Scientist: The target is lysozyme, with this sequence: MIDKMLKQDEGYKTKVYWDTEGYPTIGIGHLIMRVRTKDMKVICKELSSQVGRSITDGIITDSEAQALFAKDLQVVQSSINRHQKLYPVYNSLDNVRRNALENMVFQLGANGVAGFPSMLKALISKDWEGAKRHGLDSLWAKQTPNRAKKVTEVLRSGSLAGYGL

The starting design is an 83-residue minibinder: SLIQRLIAGYEPLFEASERRLDALDAEEQRYEARIAAGEDVEGNRRALAETDAIFQPENPYAVGLFMTIVLLELEYERRQAAQ

How does it sit?

Colleague: Two binder helices lie against the target. Acidic side chains pair with the target's Arg82, Lys85 and Lys121, while mostly nonpolar ones cover its Gln84, Pro88 and Ile124. Every structure and every gain or loss here is computed, not measured.

Scientist: What happens on changing the binder's glutamate 28 to isoleucine?

Colleague: Glu28 forms a salt bridge with target Arg82. The change is predicted to be helpful, and this variant becomes the template for further changes. Ile28 only grazes the arginine, which now pairs with binder Glu32 and lets go of binder Asp52. The site may have had more acidic partners than it could use.

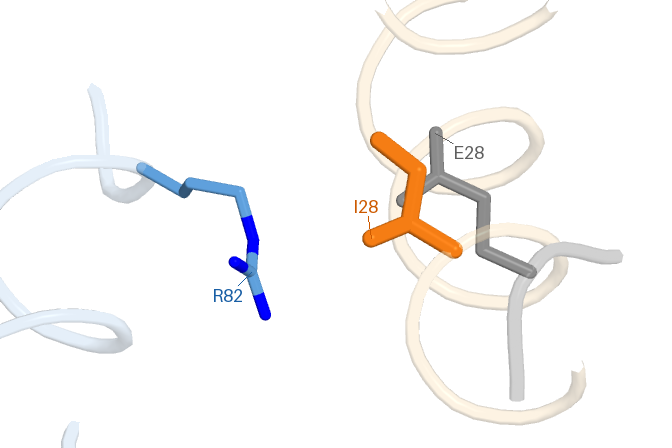
Glutamate 28 to isoleucine beside target Arg82, with the old side chain gray, the new one orange and the target blue. Here and below, any dashes link polar atoms that lie close in one sampled model; the text follows the consensus of the predictions, so the two can differ.

Scientist: And glutamate 77 to glutamine?

Colleague: Glu77 pairs with target Lys121. Replacing it is predicted to be very harmful. No reliable pose emerges, and since glutamine is similar in size, the missing charge is the likely cause.

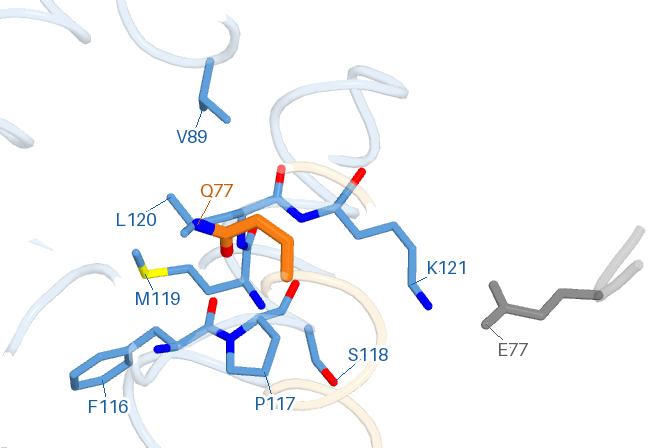
Glutamate 77 to glutamine, overlaid on the template's pose, near target residues including Pro117 and Lys121.

Scientist: What about methionine 67 to tryptophan?

Colleague: Met67 rests against target Pro88 and Ile124. This comes out as severely harmful, and the binder cannot be placed with confidence. A rigid double ring probably overfills a space that suits flexible methionine.

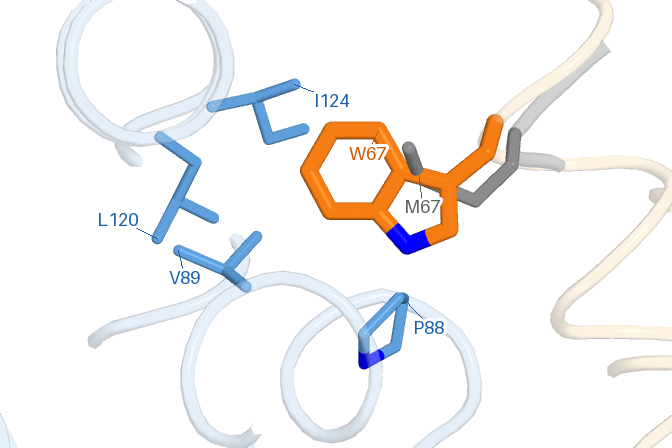
Methionine 67 to tryptophan, superimposed on the template's pose, by target Pro88 and Ile124.

Scientist: How does leucine 74 to methionine fare?

Colleague: Leu74 lies against target Lys121 and Ser125. The prediction is that the change is very harmful. Met74 touches both, but binder Val70 loses contact with the lysine. That small difference doesn't readily explain so large a drop.

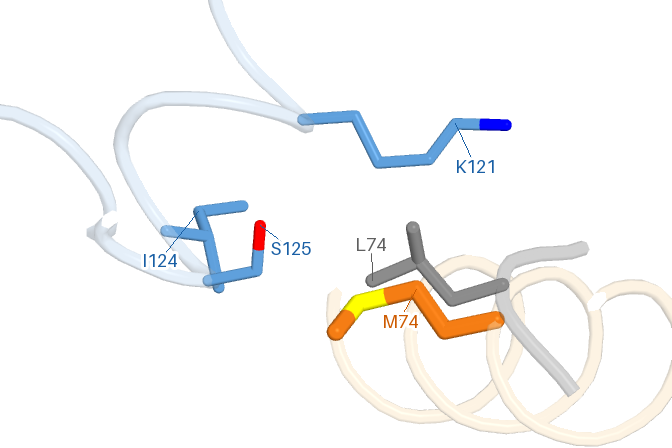
Leucine 74 to methionine with target Lys121, Ile124 and Ser125.

Scientist: Suppose we change glutamate 73 to phenylalanine?

Colleague: Glu73 also makes a salt bridge to target Lys121. The modelled effect is strongly harmful, with no dependable pose. Together with the Glu77 variant, this suggests the lysine needs both acidic partners, though the ring's bulk could contribute.

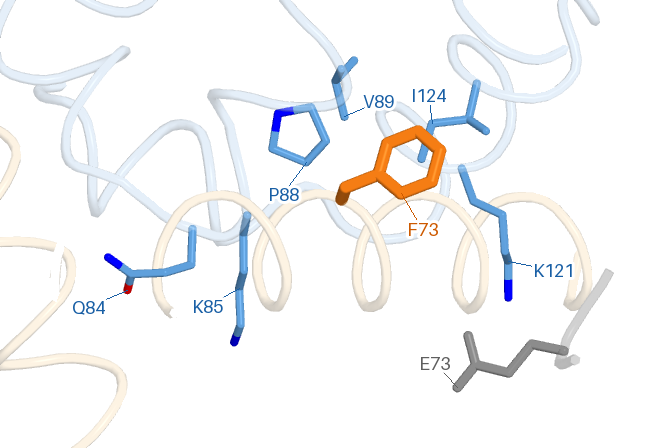
Glutamate 73 to phenylalanine, overlaid on the template's pose, near target Lys85, Pro88 and Lys121.

Scientist: And aspartate 22 to proline?

Colleague: Asp22, in the first helix, only brushes target Gln84. Proline is predicted to be very harmful, leaving the binder's placement uncertain. It cannot donate a backbone hydrogen bond, so it probably distorts the helix.

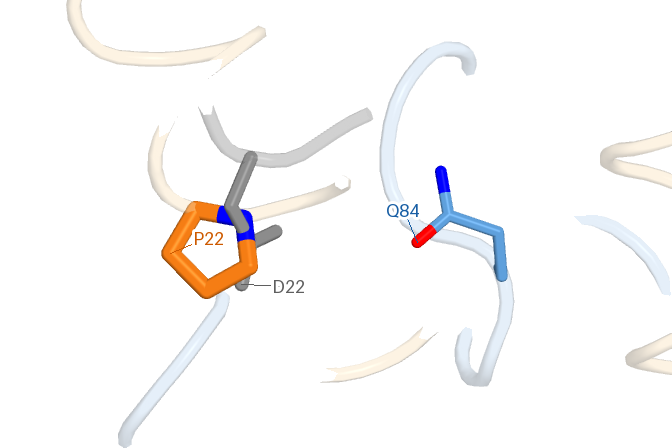
Aspartate 22 to proline, set onto the template's pose, with target Gln84.

Scientist: Next door, what about leucine 21 to isoleucine?

Colleague: Leu21 sits against target Gln84. The swap is predicted to be highly harmful. Ile21 hardly reaches the glutamine, which gains contact with binder Ala62 and loses its hydrogen bond to binder Asn59. Branching nearer the backbone may spoil the fit.

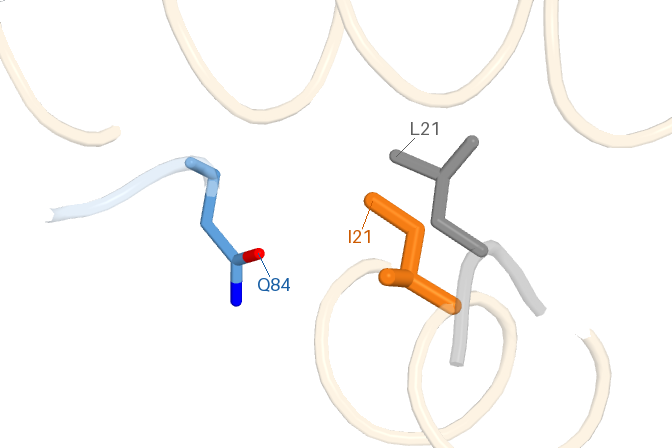
Leucine 21 to isoleucine beside target Gln84.

Scientist: What does methionine 67 to leucine do?

Colleague: The template's Met67 covers target Pro88 and Ile124. Leucine is predicted to be harmful, though less so than tryptophan. It only skims both residues, suggesting that this spot needs methionine's slender reach.

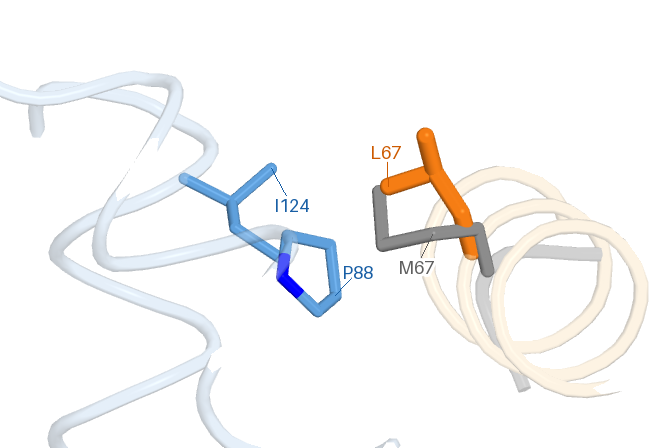
Methionine 67 to leucine with target Pro88 and Ile124.

Scientist: And leucine 21 to phenylalanine?

Colleague: Again, the leucine leans on target Gln84. This change is computed to be very harmful. Phe21 keeps that contact, but as with isoleucine, binder Ala62 meets the glutamine and binder Asn59 loses its hydrogen bond. Leucine's particular shape seems to matter more than nonpolar character alone.

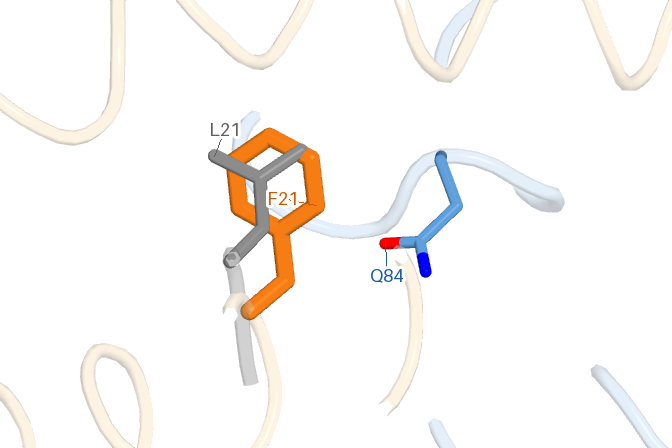
Leucine 21 to phenylalanine beside target Gln84.

Scientist: How about asparagine 59 to aspartate?

Colleague: Asn59 makes that hydrogen bond to target Gln84 from the second helix. Aspartate is predicted to be severely harmful, and no trustworthy pose results. A charge may be costly where binding would partly shut out water.

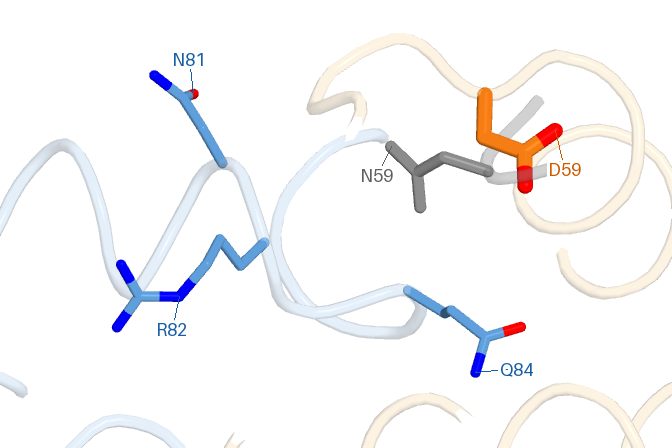
Asparagine 59 to aspartate with target Asn81, Arg82 and Gln84.

Scientist: What follows from leucine 74 to glutamate?

Colleague: That replaces the side chain resting on target Lys121 and Ser125. The predicted effect is very harmful. The binder adopts a different pose, with Glu74 just grazing target Trp18. Since methionine also fares badly, the original site probably favors leucine's compact, nonpolar shape.

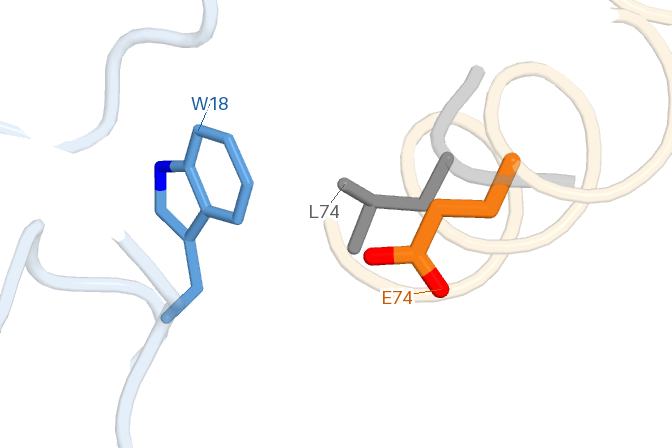
Leucine 74 to glutamate near target Trp18, with the old binder overlaid on the variant's pose.

Scientist: And aspartate 25 to glutamate?

Colleague: Asp25 lies against target Arg82 and forms a salt bridge with it. Lengthening it is predicted to be strongly harmful. Glu25 keeps both interactions, while binder Glu32 loses its bridge. The extra carbon may reposition the arginine, but the contacts leave the size of the loss unexplained.

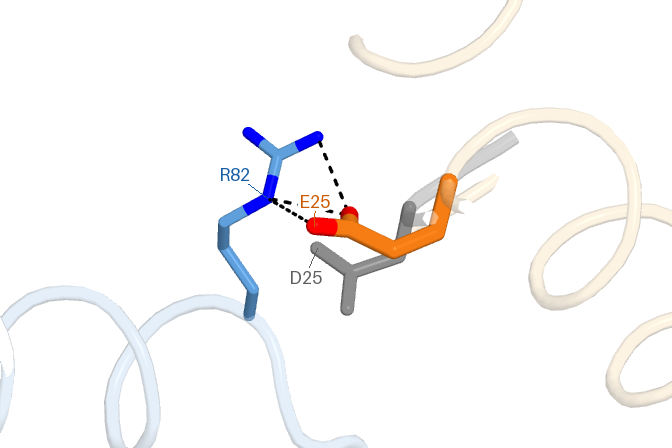
Aspartate 25 to glutamate beside target Arg82.

Scientist: What about aspartate 25 to valine?

Colleague: This takes away the same acid facing target Arg82. It comes out as very harmful, with no convincing pose. The two variants suggest that both charge and short length matter here.

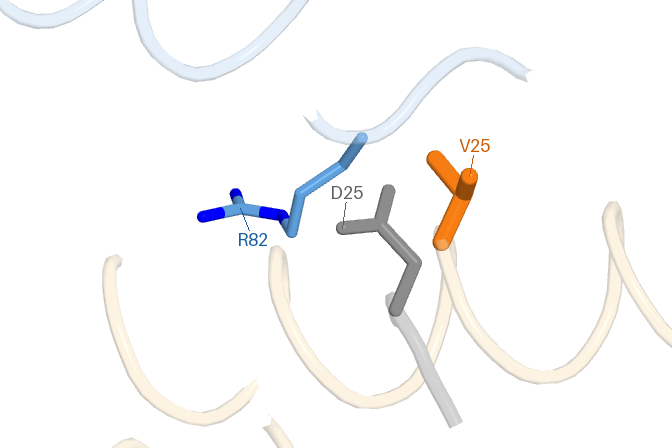
Aspartate 25 to valine, superimposed on the template's pose, with target Arg82.

Scientist: How does asparagine 59 to leucine fare?

Colleague: The asparagine's amide hydrogen-bonds to target Gln84. Leucine is predicted to be helpful, and it joins Ile28 in the template. Leu59 nestles against target Arg82 and Gln84, and binder Glu18 now touches and hydrogen-bonds to that glutamine. The arginine trades binder Glu32 for Asp52. Given the aspartate result, position 59 seems to prefer nonpolar packing, with another residue supplying the hydrogen bond.

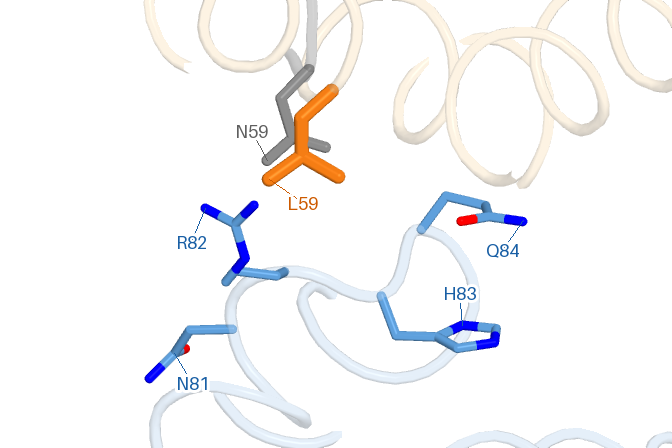
Asparagine 59 to leucine with target Asn81, Arg82, His83 and Gln84.

Scientist: And phenylalanine 55 to aspartate?

Colleague: Phe55 presses against target Arg82. The change is predicted to be highly harmful, and the pose becomes unreliable. Another acid apparently cannot replace the broad surface that a ring offers arginine.

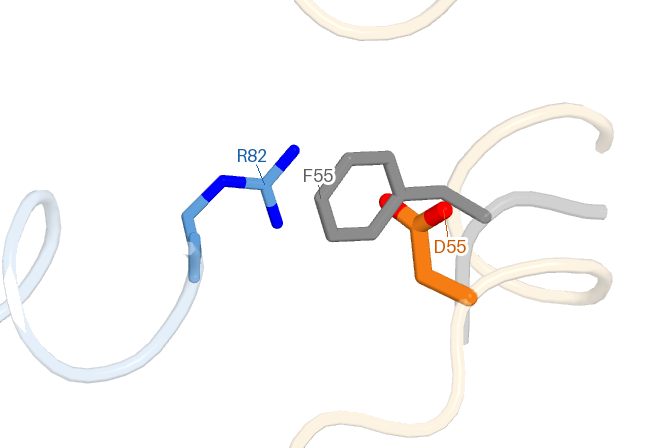
Phenylalanine 55 to aspartate, overlaid on the template's pose, beside target Arg82.

Scientist: What about valine 70 to tyrosine?

Colleague: Val70 touches target Lys121 and Ile124. The computed outcome is very harmful. Tyr70 keeps both contacts and adds a hydrogen bond to target Ser125, but binder Leu74 loses that serine, and binder Asp52 loses its bridge to target Arg82. The larger ring may displace its neighbor and shift the binder.

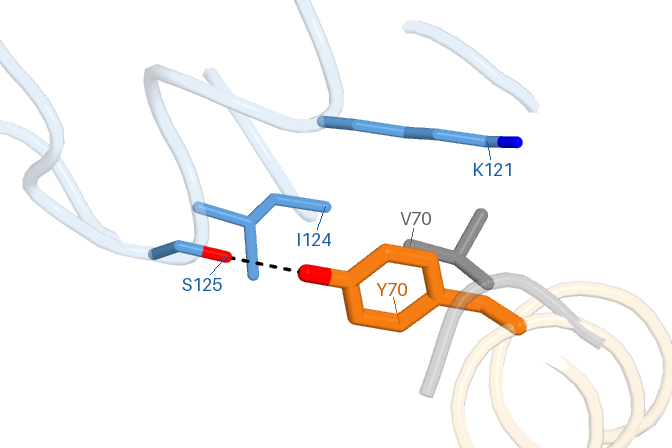
Valine 70 to tyrosine with target Lys121, Ile124 and Ser125.

Scientist: Which design comes out best overall?

Colleague: The one combining glutamate 28 to isoleucine with asparagine 59 to leucine. It is predicted to be far better than the start, with a confidently modelled interface.

Its sequence is: SLIQRLIAGYEPLFEASERRLDALDAEIQRYEARIAAGEDVEGNRRALAETDAIFQPELPYAVGLFMTIVLLELEYERRQAAQ

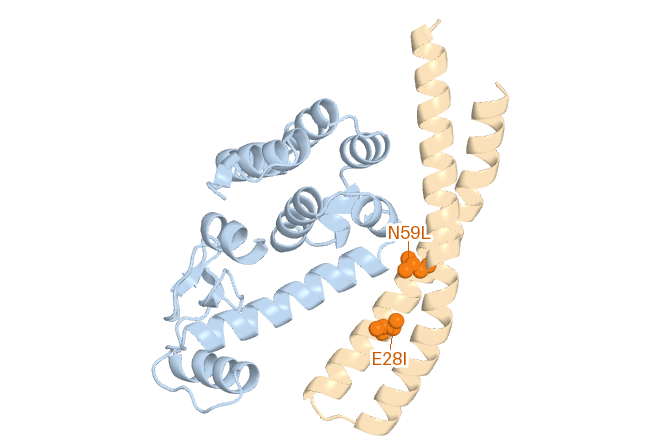
The final complex, with the target pale blue, the binder pale orange, and binder Ile28 and Leu59 as orange spheres.

Scientist: So what does this target want from a binder?

Colleague: The predictions favor well-placed acids around closely fitted nonpolar side chains. Target Arg82 takes the binder's short Asp25, along with Asp52 and the Phe55 ring, while binder position 28 does better with isoleucine than with another acid. Target Gln84 favors leucines at binder positions 21 and 59, with binder Glu18 hydrogen-bonding to it and pairing with target Lys85.

The binder's Phe14, Ala62, Val63 and Phe66 add packing, though no variant tests them. Its slender Met67 suits target Pro88 and Ile124. Around target Lys121, the binder does best with negative charges at 73 and 77 beside compact Val70 and Leu74.

The predictions argue against removing the acids at 25, 73 or 77, introducing acids at 55, 59 or 74, putting large rings at 21, 67 or 70, or placing proline within the first helix. Even similar-looking replacements at 21, 25, 67 and 74 are expected to weaken binding.